Minibinder variants against a bacterial thioredoxin-like fold protein

An aspartate flanked by leucine and valine side chains marked the site studied on this target, a bacterial thioredoxin-like fold domain-containing protein. All structures and binding changes described here were computational predictions, and none was checked by experiment.

Target sequence: MKIELFYSPGCAKCVAATAALKAAALAAVSGVEWQEVNVLDSLDRAVELGVLTLPALAVDGELVFTALPSPTQLAVALRRRHAERGHGT

Starting binder, 92 residues: SRAERIMRLYIILIIAFLENAHAIEDEDERFKSLRIILANIKFALRKMIAAGLKDAERKMKIVKRSFEEAIRKRVSKKELEKKIKEYKRILL

Predicted starting complex, target first:
């Protein structure tokens, strides 16, 4: 499971939320890969995924949150996705 | 059209970049980000040219020239805010 957090420099909401969300994601699902993507370096990627606001969060290449969740909401969403993938592995 | 919808996404993101960069308190750090945003504007302009979107191309060229000048003159945060509002009006 790969998580991409899209941000740009100067985004105060991105900075404030990042540590708690990362901790929640790593605790929720074993083997989570956490990546923070500076959209200034990856504009095409952001447009391809339909990122319209920052911050945004994608899971395995799919845009899941266009407004950041709480750490608890993120953990629930990731556990659900992980359980669903266990069927398709 | 699909090309116009895609270019609107580029415009929306570039405006978000400008608004976030405006919030940077350190002047040198702010202008470092603004120079990278200029590169993104140039990239979006190349996409508009390749897609034949003449109206979008014309508007983005106006914004690019104004933004280049603003960076060169190291405009204040207040002047930058005024320019971002103007760019939103032109592009959106």
């Amino acid at each position: 499971m790969k998580i991409e957090l899209f941000y740009s420099p100067g985004c105060a909401k991105c900075v404030a939320a990042t540590a708690a969300l990362k901790a929640a994601a790593l605790a929720a699902v074993s083997g989570v890969e956490w990546q923070e993507v500076n959209v200034l370096d990856s504009l095409d990627r952001a447009v391809e995924l339909g990122v319209l606001t920052l911050p945004a969060l994608a899971v395995d290449g799919e845009l899941v949150f266009t407004a950041l969740p709480s750490p608890t909401q993120l953990a629930v969403a990731l556990r659900r996705r992980h359980a669903e993938r266990g069927h398709g592995t | 059209s699909r090309a116009e919808r895609i270019m609107r996404l580029y415009i929306i993101l570039i405006i978000a970049f400008l608004e976030n960069a405006h919030a940077i308190e350190d002047e040198d750090e702010r202008f470092k980000s603004l120079r990278i945003i200029l590169a993104n504007i140039k990239f979006a302009l190349r996409k508009m040219i390749a897609a034949g979107l003449k109206d979008a191309e014309r508007k983005m060229k106006i914004v690019k020239r104004s933004f280049e000048e603003a960076i060169r003159k190291r405009v204040s945060k207040k002047e930058l805010e005024k320019k971002i509002k103007e760019y939103k009006r032109i592009l959106l």

That aspartate, D44, lay on a helical stretch of the target with V39, L40, D41, L43, A46 and V47. Target loops supplied S8 to C11 and G50 to L54. The binder laid its first helix across this surface, while its second helix met the target's L40, L43 and D44.

With I to K at position 36, the binder was predicted to grip the target better than the starting design did. On the second helix, the isoleucine had rested against target L40. Lysine kept that contact and added a salt bridge to target D41, which probably explained the gain. The mutation was carried forward.

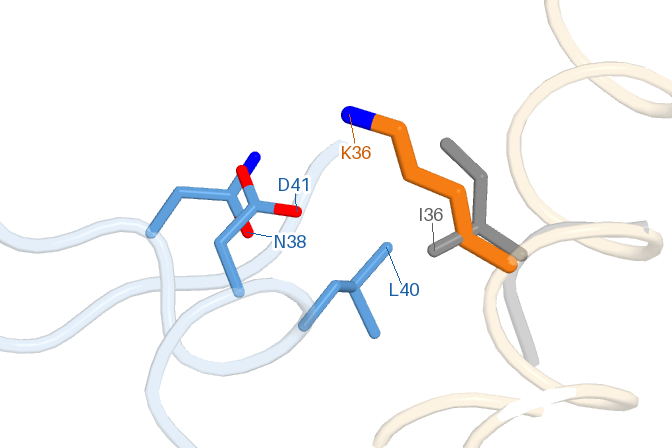
I to K at position 36 beside target L40 and D41, with the old side chain gray, the new one orange and target residues blue. Each close-up shows one of several predicted models, with close polar atoms joined by dashes; the text follows the consensus of the predictions, so the two can differ.

The predicted effect of I to Y at position 37 was a large drop in target engagement relative to the best design so far. This second-helix isoleucine had also touched target L40, but the tyrosine mutant could not be placed reliably on the target. The ring may have been too bulky for the space. Isoleucine stayed.

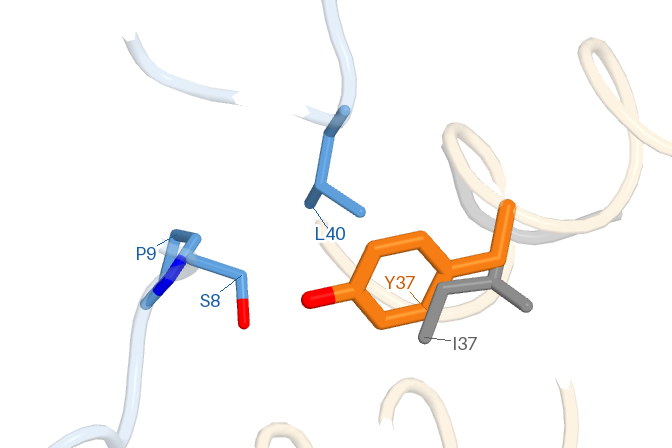
I to Y at position 37, laid onto the earlier design's pose, with target S8, P9 and L40.

The mutant with L to R at position 9 was classed as strongly affinity-enhancing in the prediction. Leucine, on the first helix, had lain against target V47 and L52. Arginine preserved both contacts, reached target G50 and hydrogen-bonded to the backbone of V47. Its long stem can cover nonpolar surface while its tip donates hydrogen bonds, though those added contacts were not necessarily the cause of the gain. It was kept alongside K36.

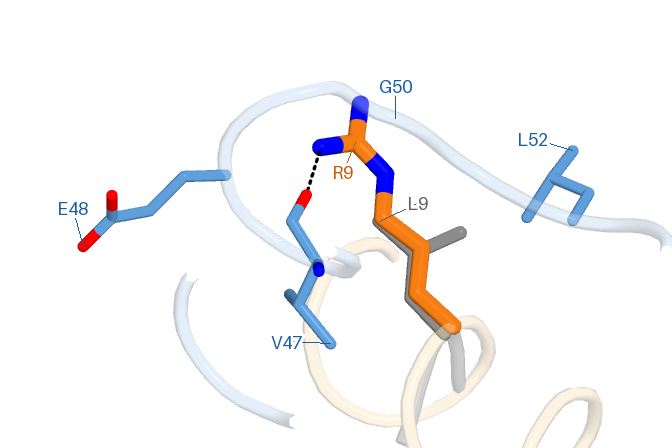
L to R at position 9, with target V47, E48, G50 and L52.

With N to K at position 40, the binder's modelled grip was worse. The second-helix asparagine had hydrogen-bonded to the backbone of target L40 and touched target L43. Lysine did both and also leaned on L40, so the contacts did not explain the loss. Asparagine was retained.

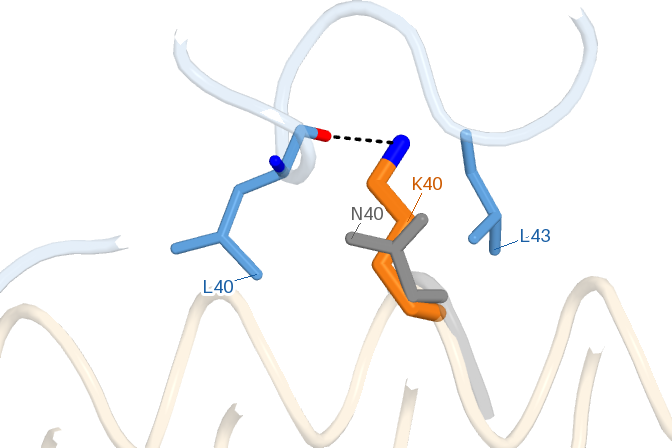
N to K at binder position 40, with target L40 and L43.

Changing F to W at position 17 sharply reduced predicted engagement. From the first helix, phenylalanine had nestled among target S8, V39, L40, L43 and L54. No dependable bound arrangement emerged for tryptophan, which suggested that this hollow could not take the larger double ring. The mutation was dropped.

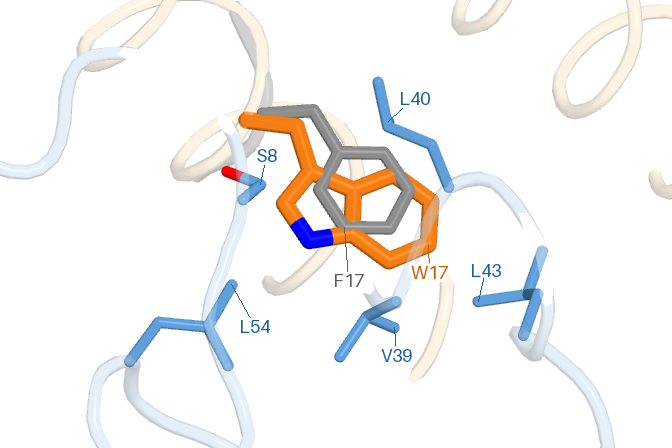
F to W at position 17, superimposed on the earlier design's pose, with target S8, V39, L40, L43 and L54.

The N to L mutant at position 20 was computed to be strongly affinity-reducing. Asparagine, late in the first helix, had hydrogen-bonded to target S8 and lain against G10 and C11 in the same loop. Leucine, whose side chain cannot form hydrogen bonds, touched only target L54. Binder F17 also lost target S8, although binder L13 gained target L52. Losing the polar hold on the loop was the likely cost, and asparagine stayed.

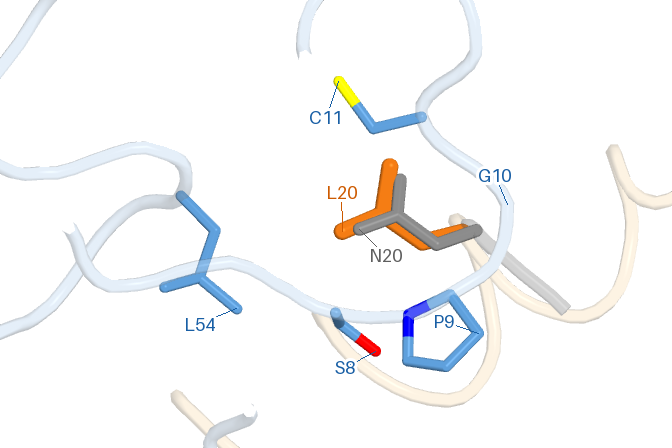
N to L at position 20, with target S8, G10, C11 and L54.

With F to R at position 43, the binder was expected to grip about as well as the best design so far. The second-helix phenylalanine had rested on target D44. Arginine kept that contact and formed a salt bridge with it, as did binder K47. Exposed charge pairs often barely repay the cost of shedding water, which may have applied here. The mutation was not adopted.

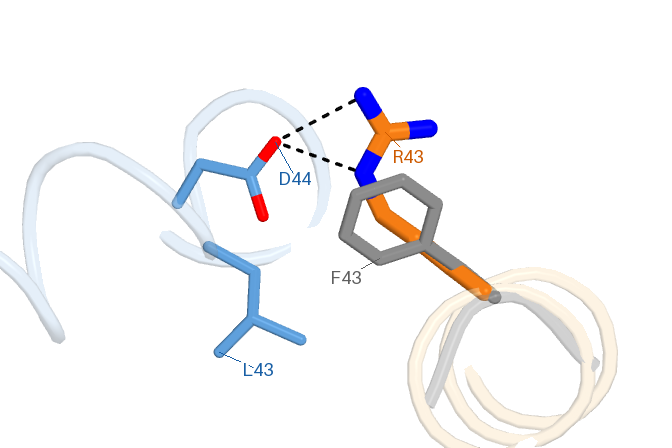
F to R at binder position 43, with target L43 and D44.

The modelled effect of L to V at position 13 was much weaker engagement. Leucine had extended from the first helix to target L43, A46, V51 and L54, whereas the shorter valine met only L43 and V47. Binder I14 picked up target L43, but binder R9 lost target G50 and L52, and binder F17 lost target S8. Leucine's reach therefore seemed to help seat the whole helix, and it was retained.

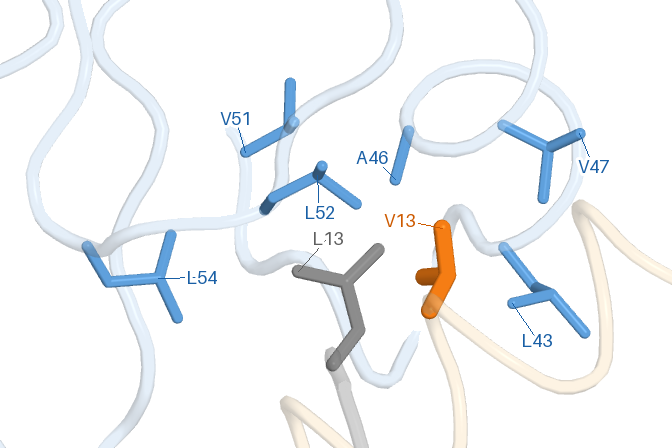
L to V at position 13, with target L43, A46, V47, V51 and L54.

The mutant carrying S to Y at position 33 was predicted to be affinity-reducing. Serine, on the second helix, had only grazed target P9 and L40, and tyrosine made fuller contact with both. The added contact did not account for the decline, though fitting a large ring there may have carried a cost. Serine stayed.

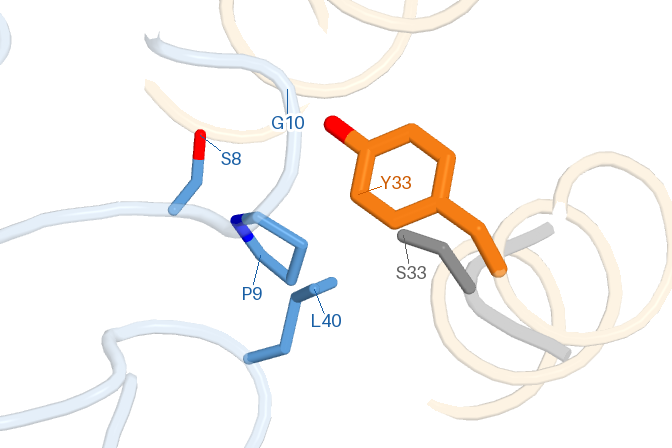
S to Y at position 33, with target S8, P9, G10 and L40.

With F to L at position 17, the binder gripped the target better in the prediction. Leucine held on to target V39 and L40 while giving up the ring's contacts with S8, L43 and L54. Meanwhile, binder L13 gained target V47 and L52, and binder I37 gained target L40. A smaller nonpolar side chain may have let its neighbours settle closer, consistent with the poor result for tryptophan. L17 joined R9 and K36 in the best design so far.

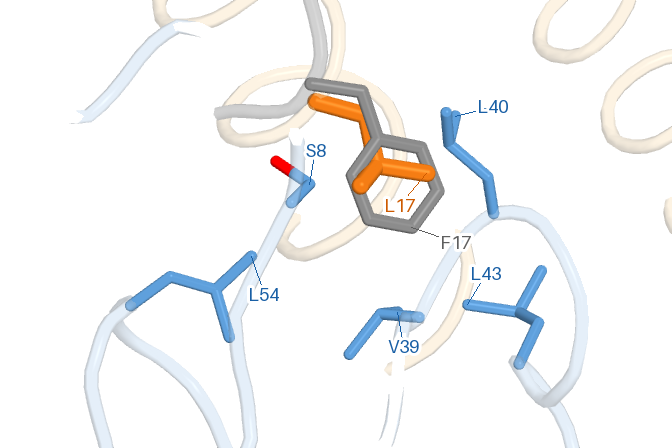
F to L at position 17, with target S8, V39, L40, L43 and L54.

After Y to N at position 10, computed engagement was comparable to that of the best design so far. The first-helix tyrosine had covered target L43 and V47 and hydrogen-bonded to target D44. Asparagine merely brushed L43 and V47. Binder F43 lost its contact with D44, while binder K47 gained a salt bridge to it, perhaps in compensation. Tyrosine was kept, although its ring appeared dispensable.

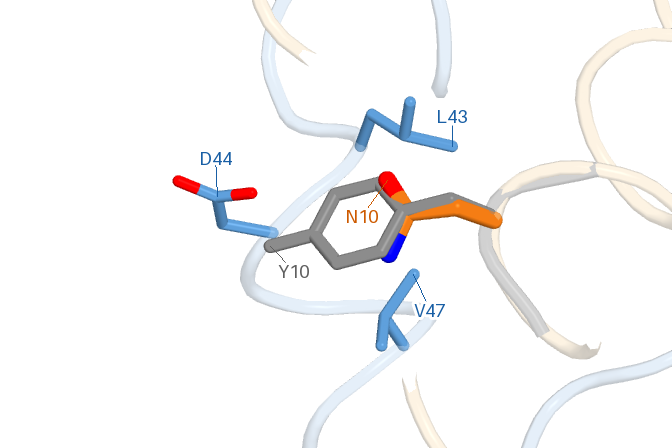
Y to N at position 10, with target L43, D44 and V47.

The R to I mutant at position 9 was classed as affinity-neutral by prediction. Isoleucine touched target V47 and L52 but lacked arginine's backbone hydrogen bond and its contact with target G50. That bond thus seemed unnecessary, at least with L17 in the binder. The original leucine had touched the same residues as isoleucine, so the contacts left its much poorer showing unexplained. Arginine stayed.

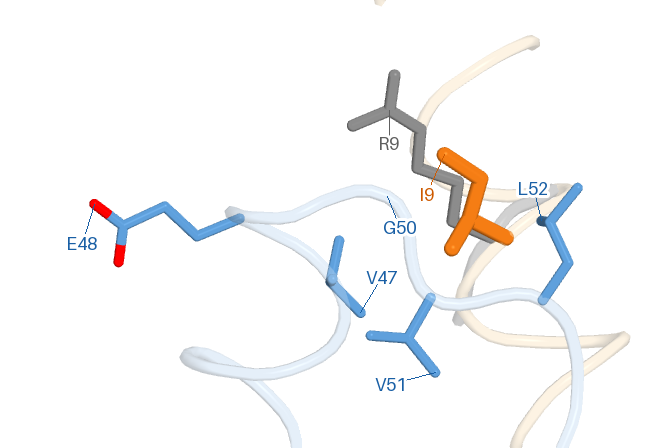
R to I at position 9, with target V47, G50 and L52.

With A to Y at position 56, the predicted grip was about the same. This position lay on the binder's third helix, and neither side chain made lasting contact with the target, which probably explained the indifference. Alanine was retained.

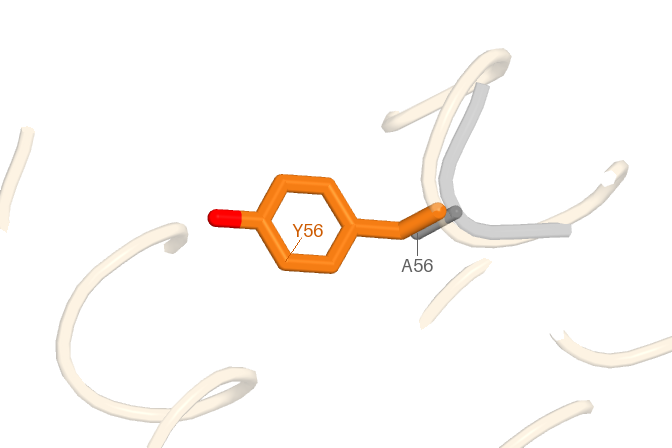
A to Y at position 56, with no target residue near enough to be drawn.

Changing Y to E at position 10 greatly reduced modelled engagement. Tyrosine's contacts with target L43, V47 and D44 gave way to a complex too uncertain to interpret. Since asparagine had been tolerated, loss of the ring alone was an unlikely cause. Repulsion between glutamate and target D44 was more plausible. The mutation was discarded.

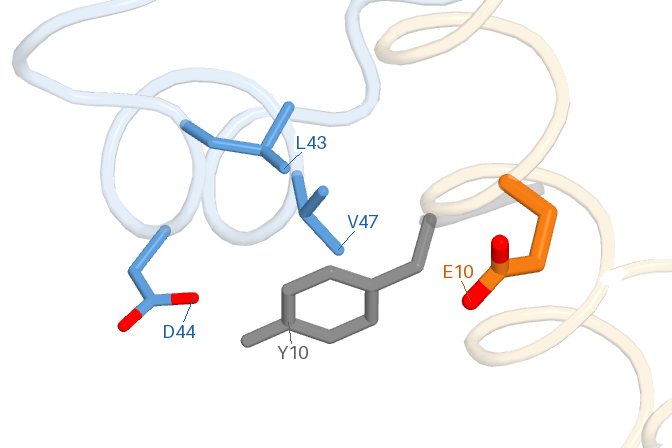
Y to E at position 10, with target L43, D44 and V47.

The mutant with Y to R at position 10 was computed to be affinity-neutral. Arginine lay against target L43 and V47 as tyrosine had, and replaced the hydrogen bond to target D44 with a salt bridge, while binder F43 lost its contact there. The position appeared to accept neutral or positive side chains, with no net reward for the charge. Tyrosine again stayed.

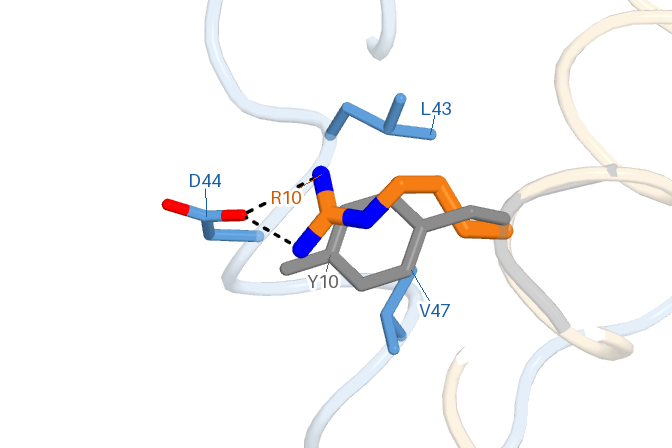
Y to R at position 10, with target L43, D44 and V47.

With M to I at position 48, the binder was expected to hold the target about as well as before. Neither residue at this second-helix position touched the target consistently, so the nonpolar swap presumably left the interface alone. Methionine was kept.

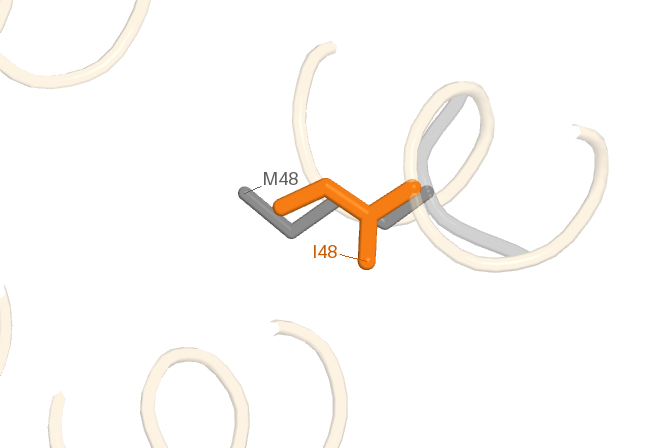
M to I at position 48, with no target residue close enough to show.

The best design overall combined L to R at position 9, F to L at position 17 and I to K at position 36. It was predicted to bind far better than the starting design, and its interface was modelled with confidence.

Final sequence: SRAERIMRRYIILIIALLENAHAIEDEDERFKSLRKILANIKFALRKMIAAGLKDAERKMKIVKRSFEEAIRKRVSKKELEKKIKEYKRILL

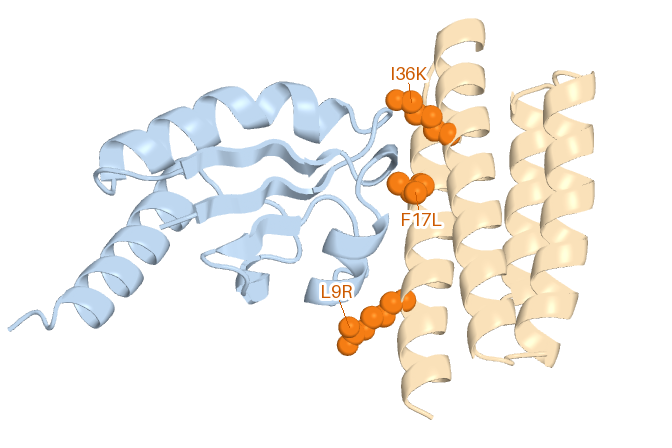
The whole final complex, with the target pale blue, the binder pale orange and the side chains that differ from the start as orange spheres.

Taken together, the predictions favored a binder with a carefully sized nonpolar centre: leucine at position 13 reaching target L43, A46, V51 and L54, leucine at 17 against target V39 and L40, and isoleucine at 37 beside target L40. Around that centre they favored asparagine at 20 and 40, hydrogen-bonding to target S8 and the backbone of target L40 respectively, and lysine at 36, pairing with target D41. Arginine or isoleucine served at binder position 9, over target V47 and L52, and tyrosine, asparagine or arginine served at position 10.

The binder changes they disfavored were added aromatic bulk at 17, 33 or 37, the shorter valine at 13, leucine at 20, lysine at 40 and a negative charge at 10. New salt bridges to target D44 and mutations away from the interface brought no predicted advantage.